Target, a Pseudomonadota lipoprotein with a Yx(FWY)xxD motif: MRKLTLATVLSMLISAPLFAAPAMTGDSTKGEILTDAQGMSLYTFDKDSNGLSACYDACAQNWPPLLAEAGAEADGDFAISERSDGGLQWTYKGAPLYGFVKDQQAGDITGDGVKDVWHLARP

Starting antibody Fv: VH: EVQLVQSGAEVKKPGSSVKVSCKASGGTLSRSDISWVRQAPGQGLEWMGVIILVHGITNYAQKFQGRVTITADESTSTAYMELSSLRSEDTAVYYCARKDLIKERFVSWGQGTLVTVSS VL: NFMLTQPHSVSESPGKTVTISCTRSSGDIRWWYVQWYQQRPGSAPTTVIYETRKRPSGVPDRFSGSIDSSSNSASLTISGLKTEDEADYYCQSVGGSNRKRVFGGGTKLTVL

Numbering is sequential along each chain. Antibody residues carry the prefix VH or VL, and all others belong to the target. The site comprised a loop around Leu52, facing VH, a loop from Leu67 to Gly71, facing VL, and the strands and connecting loop from Ile80 to Leu88, which both chains touched. Every verdict on binding, like every structure, came from computation rather than measurement.

Each mutant was compared with the reference, the best design up to that point, beginning with the starting Fv.

## VH Val54Ile

VH Val54, in CDR-H2, had no consistent contact with the target. With isoleucine in its place, predicted affinity increased, and the mutant became the reference. The longer side chain rested against Leu52, probably burying more nonpolar surface. Elsewhere, VH Arg105 gained a hydrogen bond to the Ile80 backbone and VL Arg53 met Gly71, which may also have helped.

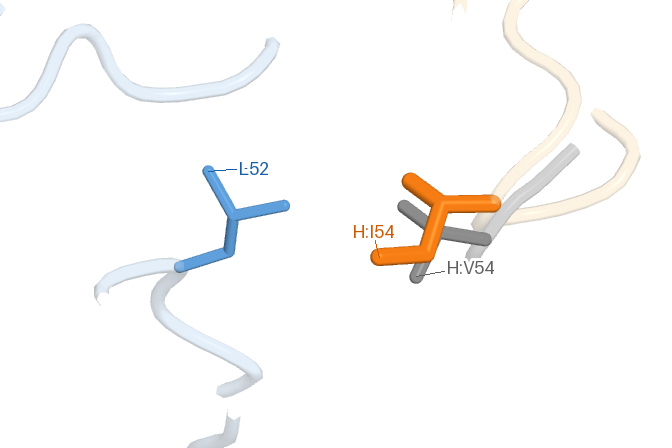
VH Val54Ile beside Leu52, with the old side chain in gray, the new one in orange and the target residue in blue. Here and below, any dashes link polar atoms that lie close in one sampled model; only those that persist from model to model count as bonds in the text.

## VH Ile102Val

In CDR-H3, VH Ile102 lay against Asn50 and Leu52. Shortening it to valine left predicted affinity about the same, and the reference was kept. Valine only grazed the two residues, suggesting that close packing here contributed little.

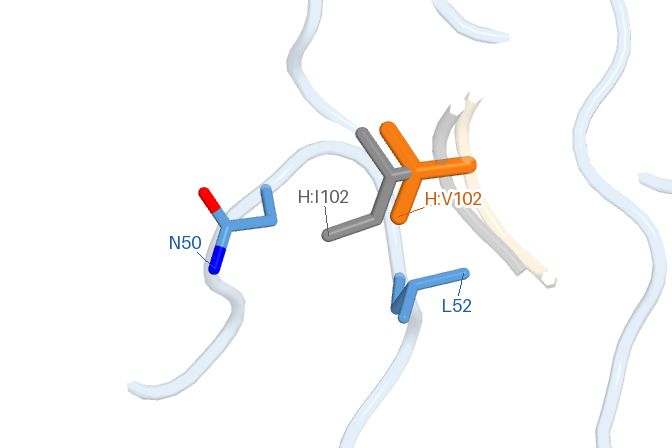
VH Ile102Val with target residues Asn50 and Leu52.

## VL Tyr33Val

Valine replaced VL Tyr33, a CDR-L1 residue touching Ala70, Glu82 and Leu88. The mutant underperformed in silico. Of those contacts, only Leu88 remained, so valine was probably too short to bridge the loop and strands. VL Arg53 traded its Gly71 contact for a hydrogen bond to the Ala70 backbone, and VL Arg99 gained one to Ser84, but CDR-H3 lost some packing against Asn50 and Leu52.

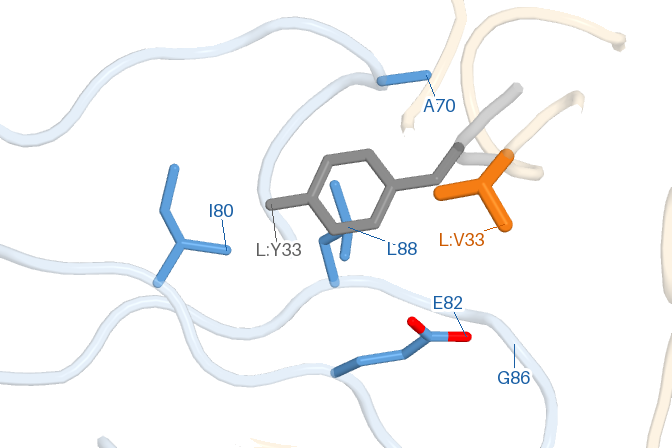
VL Tyr33Val among Ala70, Ile80, Glu82, Gly86 and Leu88.

## VL Trp32Asn

The neighboring VL Trp32, which covered Gly86 and Gly87, was changed to asparagine. The mutant was expected to bind about as well as the reference and was not carried forward. Asparagine formed a hydrogen bond to the Gly86 backbone, while VL Arg30 added packing against Glu69. These gains may have offset the loss of the ring.

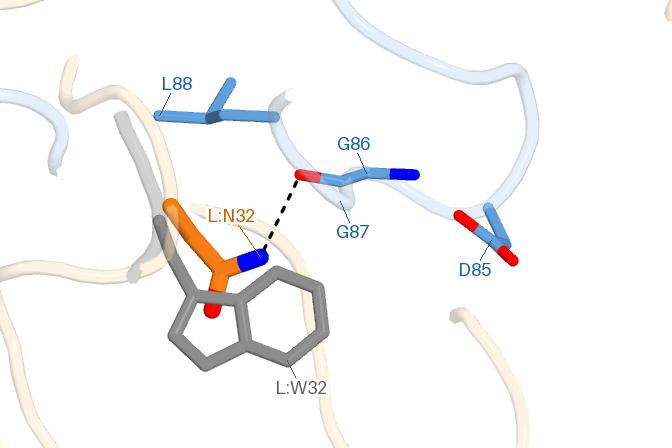
VL Trp32Asn alongside the target segment from Asp85 to Leu88.

## VL Arg30Phe

VL Arg30, also in CDR-L1, made a salt bridge with Glu69 and a backbone-to-backbone hydrogen bond with Ala70. Substitution by phenylalanine was predicted to diminish binding greatly. The complex could not be modelled reliably, leaving the new contacts unknown. An uncharged ring cannot form a salt bridge, which was a plausible cause.

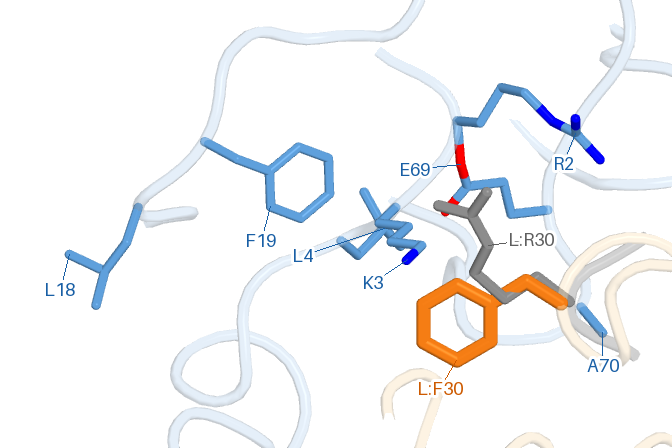
VL Arg30Phe with target residues including Phe19, Glu69 and Ala70.

## VH Arg105Tyr

Tyrosine took the place of VH Arg105, the CDR-H3 residue hydrogen-bonded to the Ile80 backbone. Predicted affinity decreased sharply, and no dependable binding geometry emerged. Tyrosine can also donate a hydrogen bond, but its rigid ring may have been unable to reproduce the flexible reach of arginine.

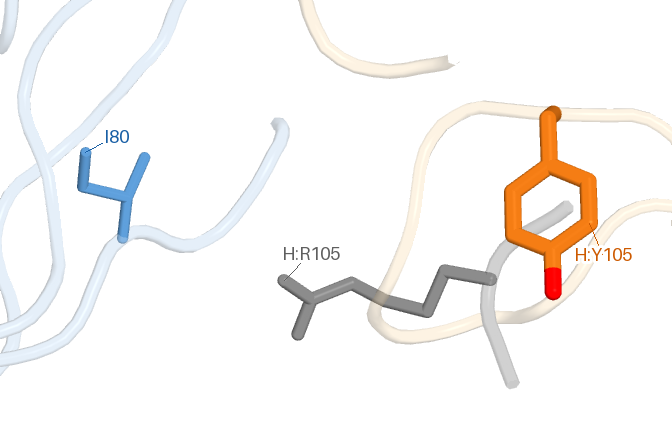
VH Arg105Tyr near Ile80, with the mutant superimposed on the reference pose.

## VL Trp31Phe

VL Trp31 of CDR-L1 lay along Leu67, Ala68 and Glu69. The phenylalanine mutant was expected to be a far weaker binder. Its placement on the target was uncertain, but the original contacts suggested that this loop needed the broad face of the tryptophan double ring.

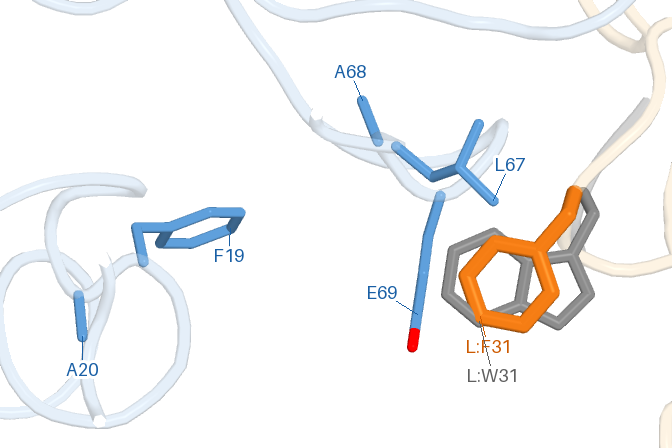
VL Trp31Phe with Phe19, Ala20, Leu67, Ala68 and Glu69.

## VH His55Pro

In CDR-H2, VH His55 touched Tyr56 and formed a hydrogen bond with Ser84. With proline there, the Fv underperformed badly in silico and gave no trustworthy model of the complex. Proline both removes the imidazole and constrains the backbone, so lost contacts or a distorted loop could have been responsible.

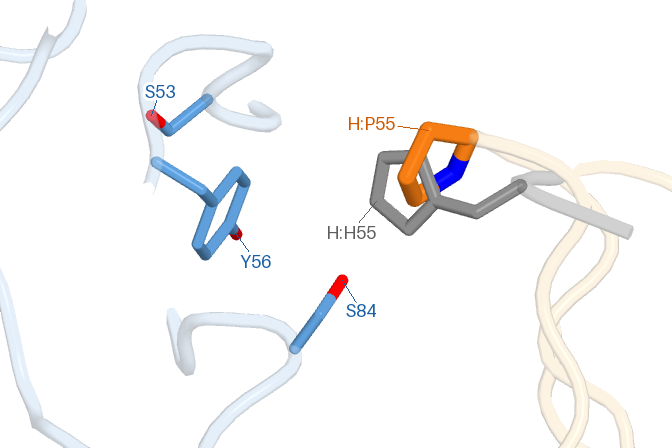
VH His55Pro with target residues Ser53, Tyr56 and Ser84.

## VL Gly96Phe

VL Gly96, in CDR-L3, made only glancing contact with Asp85. Introducing phenylalanine was predicted to diminish binding. The new residue merely brushed Leu67 and Asp85, and VH Arg105 lost its hydrogen bond to Ile80. The added bulk seemed to shift the interface without finding useful packing of its own.

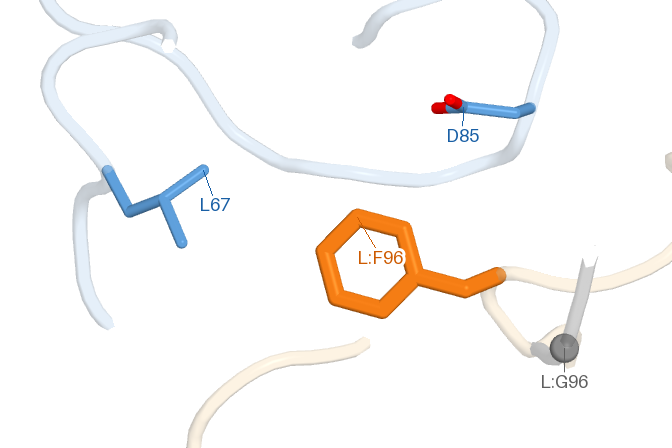
VL Gly96Phe near Leu67 and Asp85, with the reference Fv superimposed on the mutant pose.

## VL Trp31Tyr

VL Trp31, still spanning Leu67 to Glu69 in the reference, was changed to tyrosine. Predicted affinity decreased steeply, and the model was too uncertain to assign contacts. As with phenylalanine, a single aromatic ring did not suffice, even with a hydroxyl added. The size and shape of the indole were the likely requirement.

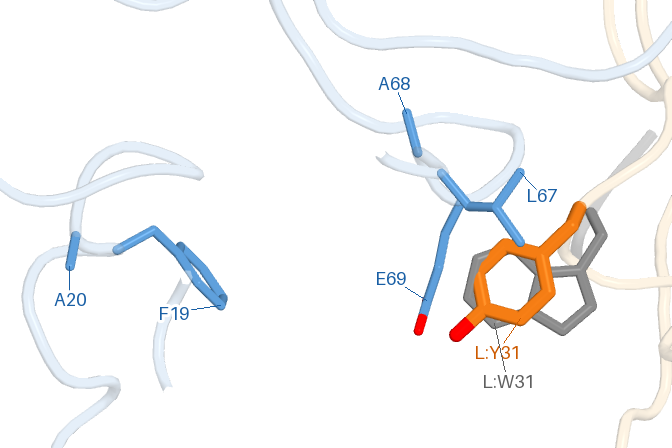
VL Trp31Tyr with Phe19, Ala20 and the segment from Leu67 to Glu69.

## VH Arg31Leu

Leucine replaced VH Arg31, a CDR-H1 residue hydrogen-bonded to Asn50. This mutant outperformed the reference in silico and succeeded it. Leucine gave up the hydrogen bond and touched Asn50 and Leu52 only lightly, so the contacts did not explain the gain. A smaller, uncharged side chain may simply have suited the surroundings of Leu52.

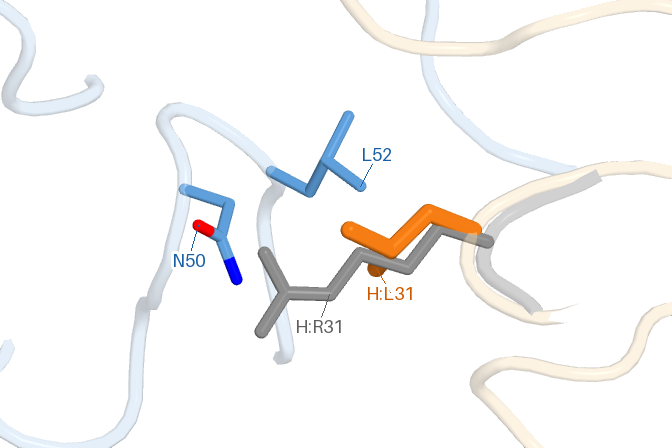
VH Arg31Leu beside Asn50 and Leu52.

## VH Leu101Val

VH Leu101, in CDR-H3, sat against Leu52. The valine mutant was expected to be a weaker binder and was set aside. Valine still reached Leu52, leaving no lost contact to account for the result. Its shorter, beta-branched side chain perhaps fitted less closely.

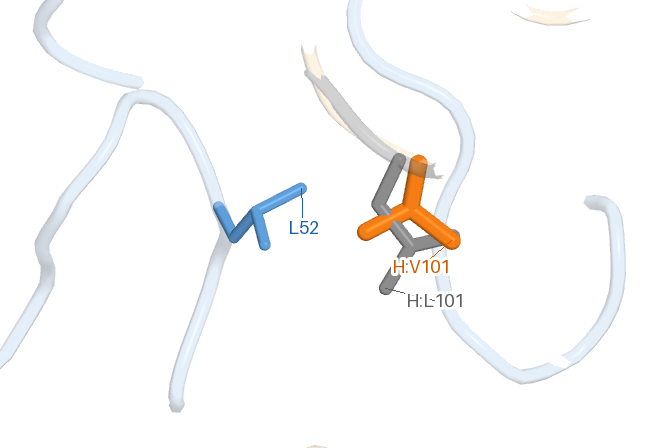
VH Leu101Val next to Leu52.

## VL Val94Ala

In CDR-L3, VL Val94 rested on Gly86. Trimming it to alanine was predicted to boost binding, and the substitution was carried forward. Alanine only skimmed Asp85 and Gly86, but VH Leu31 now packed against Asn50, and VL Arg99 gained a hydrogen bond to Ser84 as VH His55 lost its own. The smaller residue may have let the Fv settle more favorably across the site.

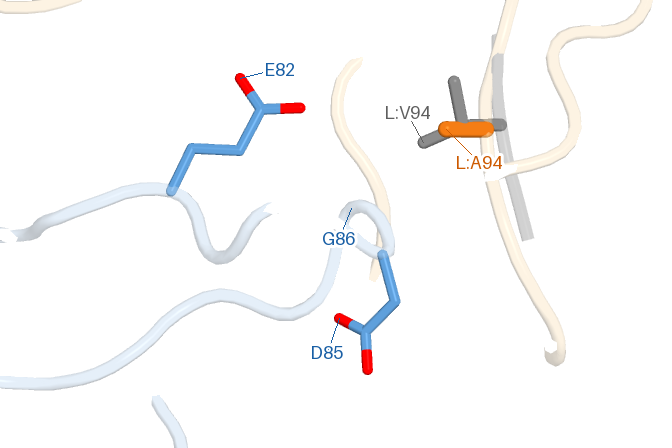
VL Val94Ala with Glu82, Asp85 and Gly86.

## VL Arg101Ile

VL Arg101 of CDR-L3, hydrogen-bonded to the Ser84 backbone, was exchanged for isoleucine. The mutant underperformed in silico by a wide margin. Isoleucine made no persistent contact, and VL Arg99 also lost its hydrogen bond to Ser84, although VH His55 regained one. The long, polar arginine had probably helped to anchor CDR-L3 on this loop.

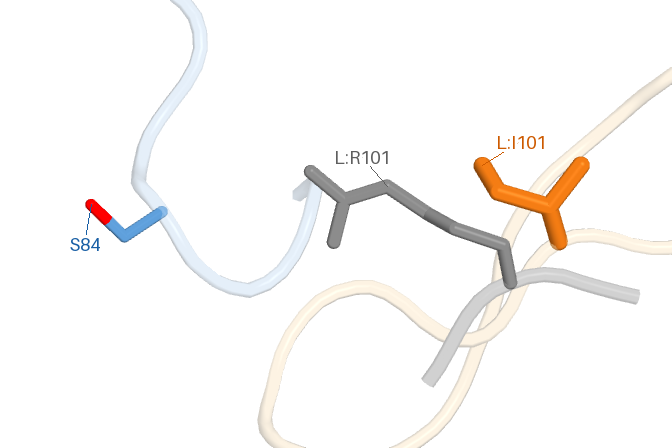
VL Arg101Ile near Ser84.

## The resulting design and the needs of the site

The best design overall combined VH Arg31Leu/Val54Ile with VL Val94Ala. It was expected to be a far stronger binder than the starting Fv, and its interface was modelled with confidence.

Its sequence was: VH: EVQLVQSGAEVKKPGSSVKVSCKASGGTLSLSDISWVRQAPGQGLEWMGVIILIHGITNYAQKFQGRVTITADESTSTAYMELSSLRSEDTAVYYCARKDLIKERFVSWGQGTLVTVSS VL: NFMLTQPHSVSESPGKTVTISCTRSSGDIRWWYVQWYQQRPGSAPTTVIYETRKRPSGVPDRFSGSIDSSSNSASLTISGLKTEDEADYYCQSAGGSNRKRVFGGGTKLTVL

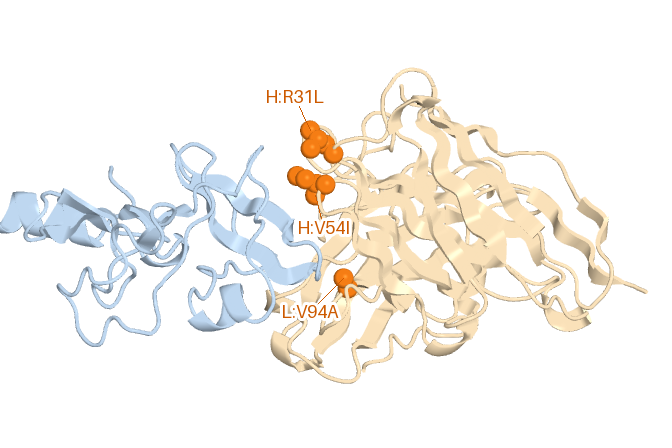
The whole complex, with the target in pale blue, the Fv in pale orange and the side chains of VH Arg31Leu/Val54Ile and VL Val94Ala as orange spheres.

Along the loop from Leu67 to Ala70, the predictions favored VL Arg30 to pair with Glu69, a full indole at VL Trp31, and the ring of VL Tyr33 to reach across to the strands. They also favored arginines that donated hydrogen bonds to the target backbone, VH Arg105 at Ile80 and VL Arg101 at Ser84. VH Lys99 kept a salt bridge with Glu82, although it was never varied. Around Asn50 and Leu52, the preferred side chains were aliphatic, namely VH Leu31, VH Ile54 and VH Leu101, with VH His55 nearby against Tyr56.

Small residues were preferred at VL positions 94 and 96, facing Asp85 and Gly86, while VH Ile102 and VL Trp32 each tolerated the one smaller replacement tried. The predictions argued most strongly against replacing the three anchoring arginines with uncharged, hydrophobic side chains, reducing VL Trp31 to a single ring, or putting proline at VH position 55.